The starting design is a nanobody directed at adenylyl-sulfate kinase from a Cytophagales bacterium. Every structure, gain and loss described here comes from computation, with nothing measured. Residues are numbered sequentially along each chain, without an antibody numbering scheme.

Target sequence: MILWIAGQSKSGKTTLAKEFIKRIPDAVHLDGDRMRDTINKDLGLSQSDREENCWRIARLASELESQGKDVIVSVIAPYRELRWDIKRTIDCNFIILQGGMEHPDYPFEYDECACHSSSRNCAN

Starting nanobody: DVQLQESGGGLVQAGGSLRLSCAASGSTSSILFMGWWRQAPGKEREFVARILFGILTELADSVKGRFTISIDSAENTLALQMNRLKPEDTAVYYCFALTRNEYWGQGTQVTVSS

This is the structural model for those sequences.
């Protein structure tokens, strides 16, 4: 299972991720800030770099799941089309948190309707 | 495995109230969250409400102030209290539970007449 907690900075993504990890033994937590400090250190804040950051994390989550791991992702993932493309590709569940701090350069695009008929129902 | 059974749907006049229930059975201790989705004729299934860890509630903007979600942990029963119902609330309402897998109920019809 891959569970992706998305939302604005300071919306509580990491806090919610920690609650899920307490309840899912041996879950792997992929945190966006920690990934940018480590394996994604080369990426900046442009839209293309944000999309690349999300795709690297999505591919890593998929590989970990293929090895029998449950994966909890806490990444902003602000672009609606990006979240939809990820969901179609790796079969993950999105939880989109409201609130937090909006950034003018990458405002969060909330889902306006049901998801685009992927292999899973839209959770948000 | 988790089994979900919805009840409480029916026909109600606009401005009326209904209470939906969803009884969960099987491996219920593994449930991470439960919720309600709905599907109107000719539309995609849409989020209505969910409750995480039995305490954190989220509602869709279209139902805030009218709908309330709660869970009776002793009976593993999810409830949706629907007040001030509108014709636009007419849909099949599905109970949902997430464990390592997704589980859906069979749905219960809610029809709001004008």
């Amino acid at each position: 299972m891959i569970l992706w907690i998305a939302g604005q900075s300071k919306s509580g993504k990491t806090t919610l991720a920690k609650e899920f990890i307490k309840r899912i033994p041996d879950a792997v937590h992929l945190d966006g800030d920690r990934m940018r400090d480590t394996i994604n250190k080369d990426l900046g804040l442009s839209q293309s770099d944000r999309e690349e950051n999300c795709w690297r994390i999505a591919r890593l989550a998929s590989e970990l799941e293929s090895q029998g791991k449950d994966v909890i992702v806490s990444v902003i993932a602000p672009y609606r089309e990006l979240r939809w493309d990820i969901k179609r590709t790796i079969d993950c569940n999105f939880i989109i948190l409201q609130g937090g701090m909006e950034h003018p350069d990458y405002p969060f695009e909330y889902d306006e309707c049901a998801c685009h008929s992927s292999s899973r129902n839209c959770a948000n | 495995d988790v089994q979900l059974q919805e009840s409480g749907g029916g026909l109600v006049q606009a401005g009326g109230s209904l209470r939906l229930s969803c009884a969960a059975s099987g491996s219920t201790s593994s449930i991470l969250f439960m919720g309600w989705w709905r599907q109107a004729p000719g539309k995609e299934r849409e989020f209505v409400a969910r409750i995480l860890f039995g305490i954190l509630t989220e509602l869709a903007d279209s139902v805030k102030g009218r709908f309330t979600i709660s869970i009776d942990s002793a009976e593993n029963t999810l409830a949706l209290q629907m007040n001030r119902l509108k014709p636009e609330d007419t849909a099949v309402y599905y109970c949902f539970a997430l464990t390592r897998n997704e589980y859906w109920g069979q749905g219960t019809q809610v029809t709001v007449s004008s």

The binder's Leu32 and Phe33 in CDR1 and Leu52 and Phe53 in CDR2 gather around the target's helical Phe20. In CDR3, Arg100 forms a salt bridge with the target's Asp70, while framework Arg45 and Trp104 rest against the target's Asn121. Each design alters the best binder so far, the incumbent, and is compared with it.

Arg50 in CDR2 grazes the target's Ile95 and Ile96, and Glu102 in CDR3 lies against its Arg120. Are Arg50→Asn and Glu102→Asn together a help, a hindrance or neither? A predicted hindrance, and no reliable pose emerges. Two charged side chains become shorter and neutral at once, so neither change can be singled out.

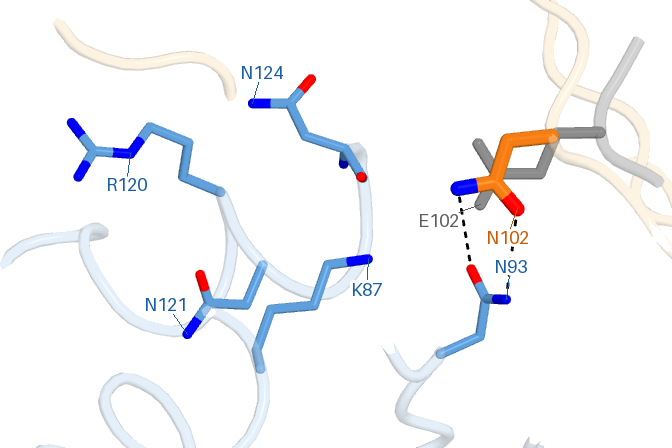
Glu102→Asn near the target's Arg120 and Asn121, with the old side chain gray, the new one orange and target residues blue. The close-ups each come from a single predicted structure, whose polar contacts are dashed; the text goes by what most predictions agree on, which may be fewer bonds.

The binder's Leu32 contacts the target's Met1, Phe20 and Ile24, and Phe53 covers its Leu16, Glu19, Phe20 and Arg23. Do Leu32→Lys and Phe53→Arg hurt binding? Yes, predicted binding suffers, and the binder's placement becomes uncertain. Positive charges probably suit this largely hydrophobic patch poorly, especially beside Arg23.

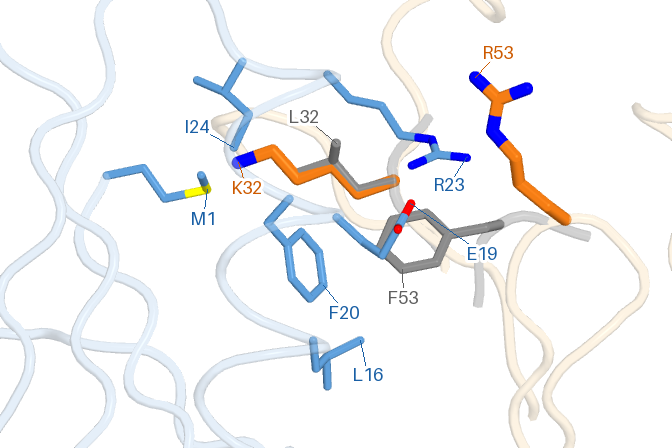
Leu32→Lys and Phe53→Arg laid onto the earlier pose, near the target's Phe20, Arg23 and Ile24.

Leu56 in CDR2 only brushes the target's Leu16. Does Leu56→Arg improve on the incumbent? Yes, predicted binding improves, and the change is kept. Arg56 hydrogen-bonds to the backbone of the target's Ser11 and Gln98, and the binder's Arg100 adds packing against Asp70. A long hydrogen-bond donor seems to reach partners that leucine cannot use.

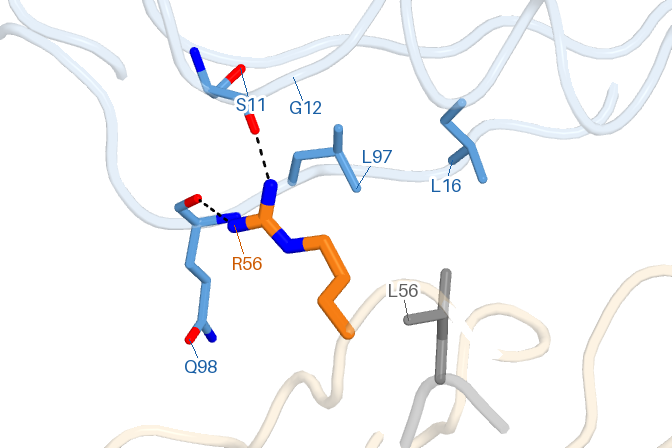
Leu56→Arg near the target's Ser11, Leu16 and Gln98.

Thr99 in CDR3 makes glancing contact with the target's Met1. How does binding shift, if at all, with Thr99→Ile? The prediction shifts downward, with no dependable pose. Extra bulk or the missing hydroxyl may disturb the loop, though the contacts do not settle this.

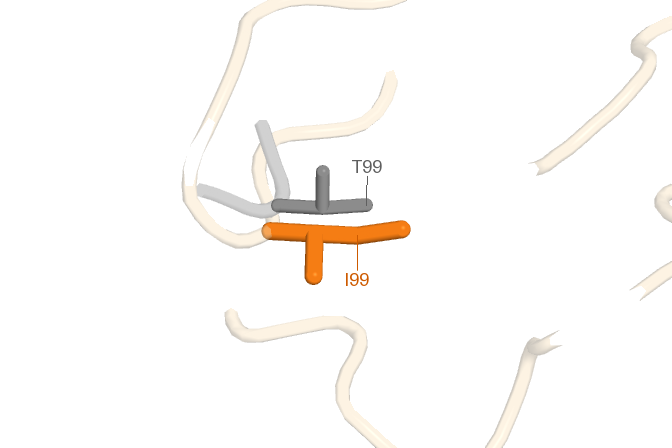
Thr99→Ile, with no target residue close enough to draw.

Leu98, also in CDR3, lightly touches the target's Leu3. With Leu98→Gly, does the binder hold on any differently? Yes, it is predicted to hold far less well, and it cannot be placed with confidence. So light a contact hardly explains the loss; glycine may also loosen the loop.

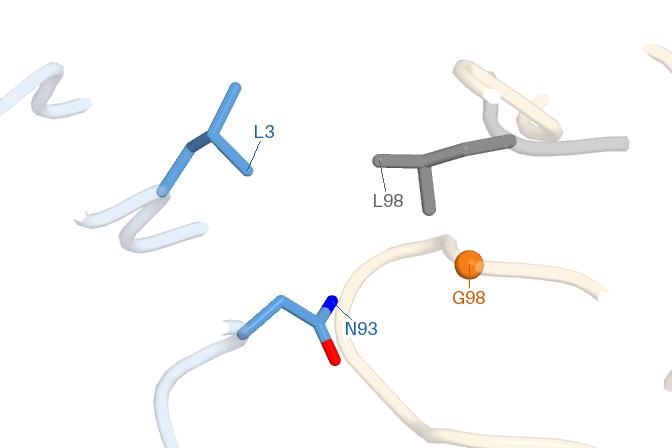
Leu98→Gly near the target's Leu3 and Asn93.

The incumbent still has Thr99 grazing the target's Met1. What is the verdict on Thr99→Ser? A predicted help, and it is carried forward. Ser99 only skims the target's Met1 and Ile24, but the binder's Leu98 now meets Asn93, its Arg100 gains a salt bridge to Asp26, and its Glu75 gains one to Arg23. A smaller residue that retains the hydroxyl may let its neighbors settle.

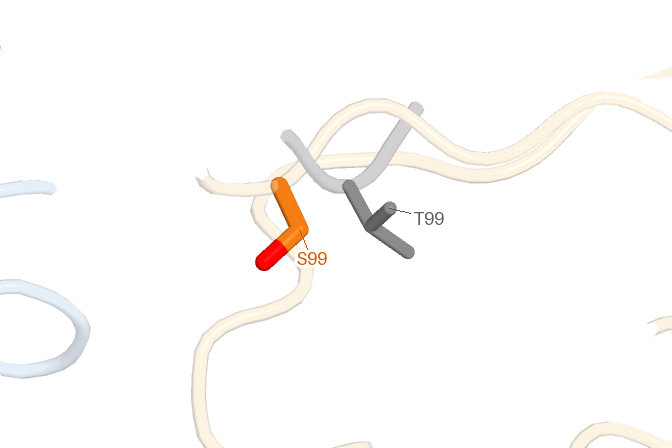
Thr99→Ser, with no target residue near enough to show.

Leu98 now nestles against the target's Leu3 and Asn93. Does Leu98→Gly hurt in this setting? Yes, predicted binding suffers badly. Gly98 makes no lasting contact, the pose moves, and despite new backbone hydrogen bonds elsewhere, the Glu75 salt bridge goes. The leucine appears to anchor CDR3 on the target's strands.

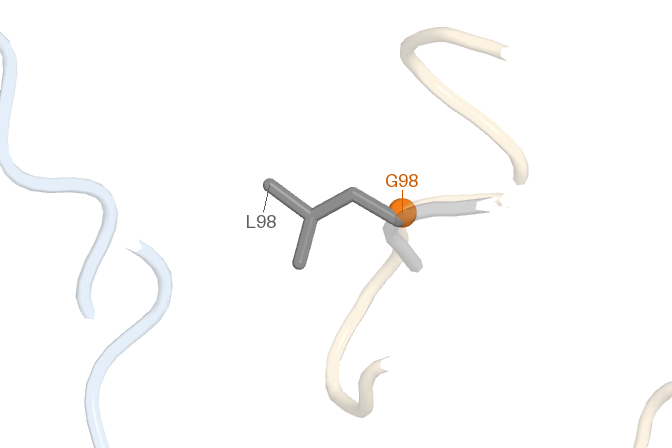
Leu98→Gly, with the old binder laid onto the new pose and no target residue within drawing range.

Leu32 in CDR1 sits against the target's Phe20, Arg23 and Ile24. Does Leu32→Gly improve binding? No, predicted binding declines steeply. Gly32 scarcely reaches Phe20 and Arg23, and the binder shifts, its Leu98 leaving the target's Asn93 for Phe20 and Ile95. Leucine probably fills a hydrophobic space that glycine leaves empty.

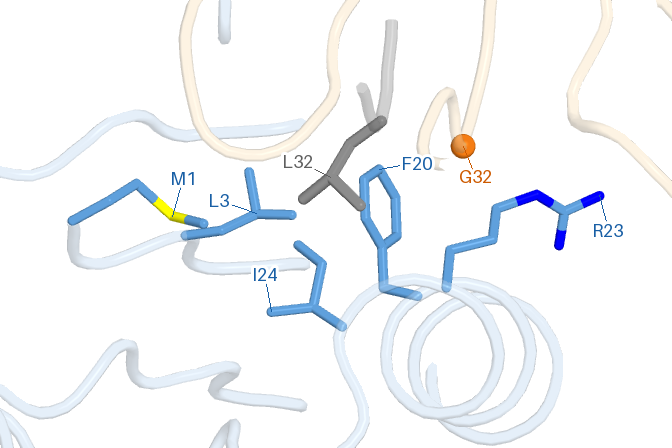
Leu32→Gly near the target's Phe20, Arg23 and Ile24.

Glu58 in CDR2 just reaches the target's Ile96. Which way, if any, does Glu58→Tyr move binding? Far downward, by prediction. Tyr58 leans on the target's Leu97, but the pose changes: the binder's Ile31 loses its backbone hydrogen bond to Arg23, and its Ile55 leaves Leu16 and Glu19. The ring may win its contact by displacing better ones.

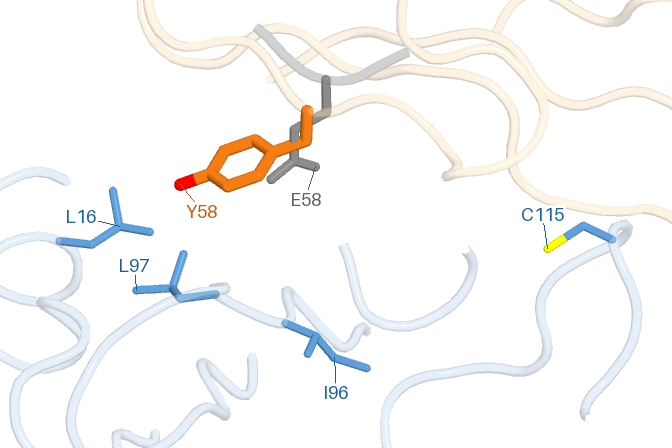
Glu58→Tyr near the target's Ile96 and Leu97.

Leu52 in CDR2 rests on the target's Ile95, and Leu98 on its Leu3 and Asn93. Do Leu52→Gly and Leu98→Val alter the hold? Yes, the modelled hold is much weaker. Neither new residue keeps a stable contact, and the binder repositions. Both are probably too short, though their shares of the loss are unknown.

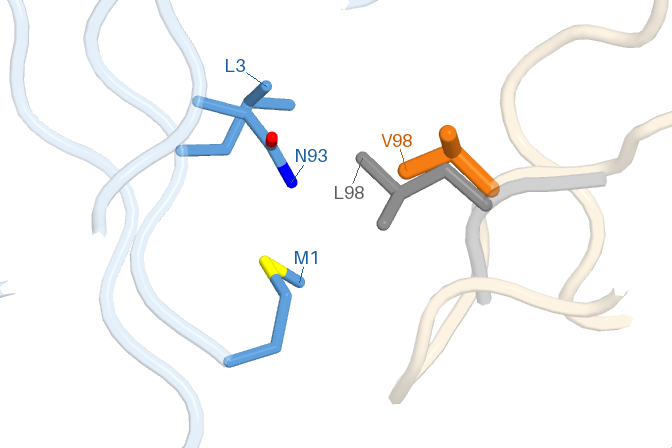
Leu98→Val near the target's Met1, Leu3 and Asn93.

Leu52 remains on the target's Ile95, while Ser99 skims its Met1 and Ile24. Do Leu52→Ile and Ser99→Arg help, hinder or do neither? They are a large predicted hindrance. Ile52 lies against the target's Leu16 and Phe20, Arg99 merely grazes Met1, and the shifted binder loses its Ile31, Phe53 packing and Glu75 links to Arg23, though Phe53 gains a backbone hydrogen bond there. Arginine may be too big for position 99, but this pair cannot establish that.

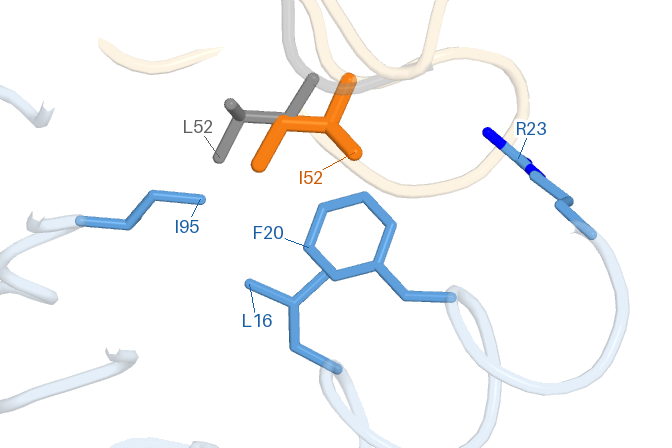
Leu52→Ile near the target's Leu16, Phe20 and Ile95.

Glu58 brushes the target's Ile96, while Arg100 contacts its Ile24 and forms salt bridges with Asp26 and Asp70. Do Glu58→Leu and Arg100→Leu hurt? Yes, predicted binding suffers greatly, and no trustworthy pose remains. Leucine cannot pair with the aspartates, a likely cost, though the change at 58 may contribute.

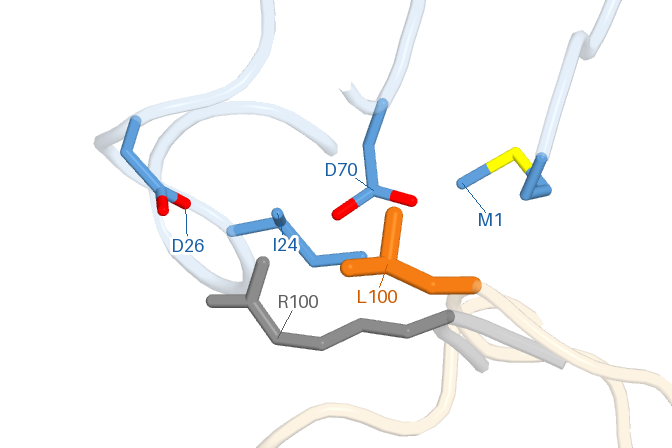
Arg100→Leu laid onto the earlier pose, near the target's Ile24, Asp26 and Asp70.

Ser30 in CDR1 lies against the target's Ile24. Does Ser30→Trp beat the incumbent? No, predicted binding falls a long way. Trp30 covers the target's Arg23 and Ile24, but the Glu75 salt bridge disappears, as does packing by the binder's Leu52 on Ile95 and Leu98 on Asn93. The large ring probably crowds this edge of the site.

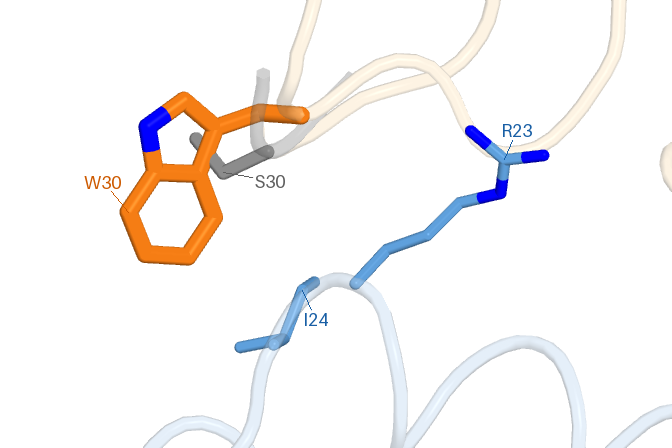
Ser30→Trp beside the target's Arg23 and Ile24.

Phe53 now rests on the target's Arg23, while Asn101 in CDR3 has no persistent contact. How does binding shift with Phe53→Leu and Asn101→Gly? It shifts upward in the prediction, and both are kept. In an altered pose, Leu53 meets the target's Glu19, Phe20 and Arg23 and makes a backbone hydrogen bond to Arg23, while Gly101 brushes Met1. Leucine may fit the helix more snugly, or glycine may ease CDR3 into place.

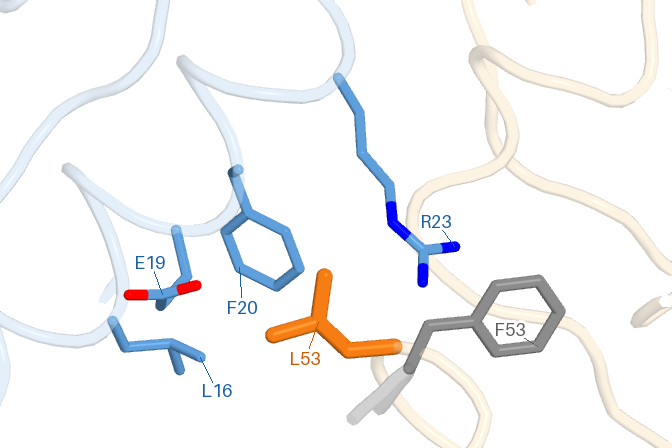
Phe53→Leu near the target's Glu19, Phe20 and Arg23.

Phe96, at the base of CDR3, grazes the target's Asn93, and Leu98 now contacts its Met1, Leu3 and Asn93. With Phe96→Ser and Leu98→Trp, is the hold any different? Yes, it is predicted to be far weaker. Ser96 loses touch, while Trp98 keeps the same partners in a shifted pose that costs the binder's Ile31 its bond to Arg23. Tryptophan may be oversized, but the serine could also be responsible.

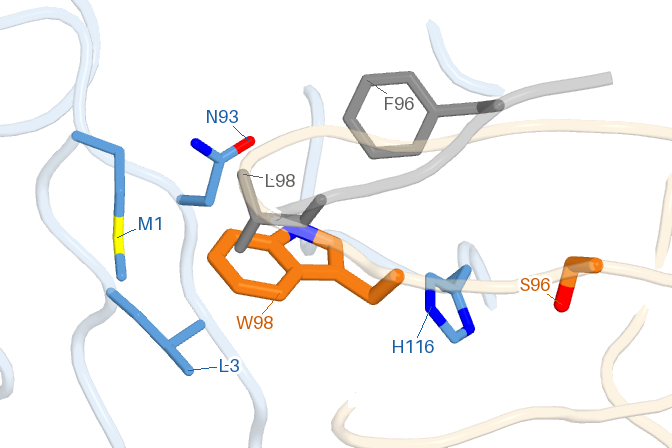
Phe96→Ser and Leu98→Trp near the target's Met1, Leu3 and Asn93.

Leu98 retains those partners, and Ser99 still skims the target's Met1 and Ile24. What is the verdict on Leu98→Ile with Ser99→Asp? A large predicted hindrance, leaving the pose unresolved. Branching near the backbone at 98, or a negative charge beside Arg100 and its aspartate partners, could be the cause.

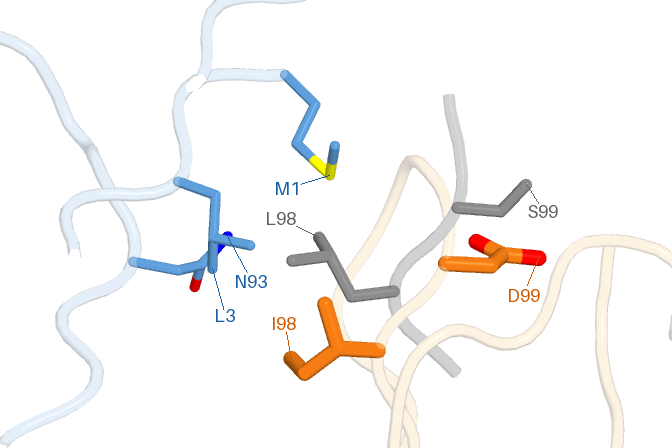
Leu98→Ile and Ser99→Asp near the target's Met1, Leu3 and Asn93.

Leu52 lies on the target's Ile95, and Phe96 barely reaches its Asn93. Do Leu52→Ile and Phe96→Lys hurt? No, they help predicted binding, and both are kept. Ile52 spans the target's Phe20 and Ile95, and Lys96 hydrogen-bonds to Asn93. As the pose moves, the binder's Leu53 and Glu75 lose their polar links to Arg23, but its Ser30 bonds to that residue's backbone, and framework Glu44 and Phe47 engage the target's Ser119 and Asn124. Lysine plausibly suits the polar asparagine, although neither change is isolated. Ile52's presence here casts more suspicion on Arg99 in the earlier pair.

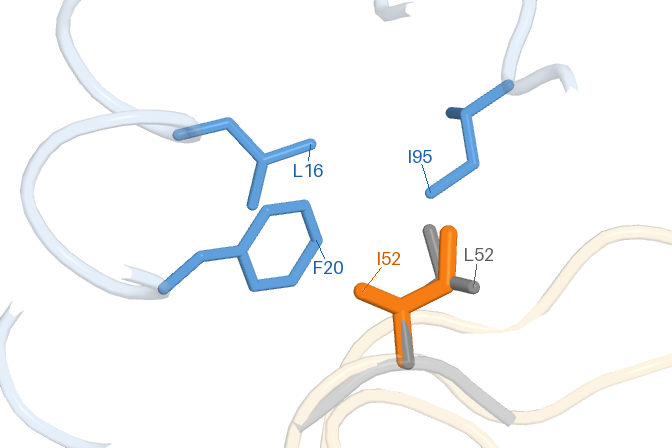
Leu52→Ile near the target's Leu16, Phe20 and Ile95.

This design is the best overall, with a confidently modelled interface and far better predicted binding than the start. It carries Leu52→Ile, Phe53→Leu, Leu56→Arg, Phe96→Lys, Thr99→Ser and Asn101→Gly.

Final nanobody: DVQLQESGGGLVQAGGSLRLSCAASGSTSSILFMGWWRQAPGKEREFVARIILGIRTELADSVKGRFTISIDSAENTLALQMNRLKPEDTAVYYCKALSRGEYWGQGTQVTVSS

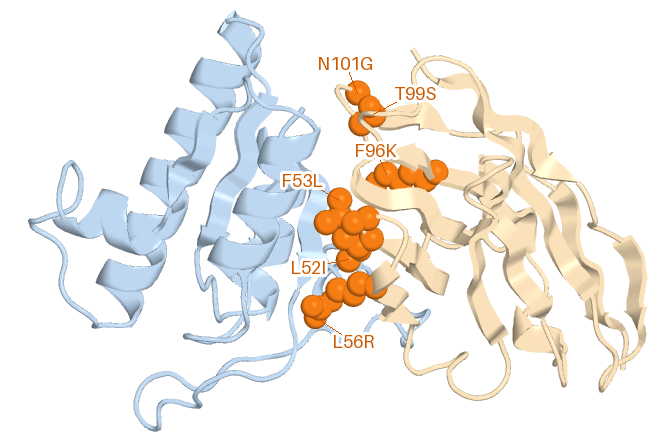
The final complex, with the target pale blue, the binder pale orange and side chains that differ from the start as orange spheres.

The predictions favor medium-sized aliphatic side chains at binder positions 32, 52 and 53 around the target's Phe20, with leucine at 98 against its Met1, Leu3 and Asn93. Polar partners surround that core: the binder's Arg100 for Asp26 and Asp70, Lys96 for Asn93, Arg50 for the Phe94 backbone and Asn124, and Ser30 and the Ile31 backbone for Arg23. Serine is favored at 99, and arginine at 56, although its early hydrogen bonds are not among the final contacts.

The predictions disfavor glycine at 32 or 98, large rings at 30 or 58, and isoleucine at 99. On the weaker evidence of paired changes, they also disfavor positive charges at 32 and 53, other replacements for Leu98, charge at 99 and loss of Arg100.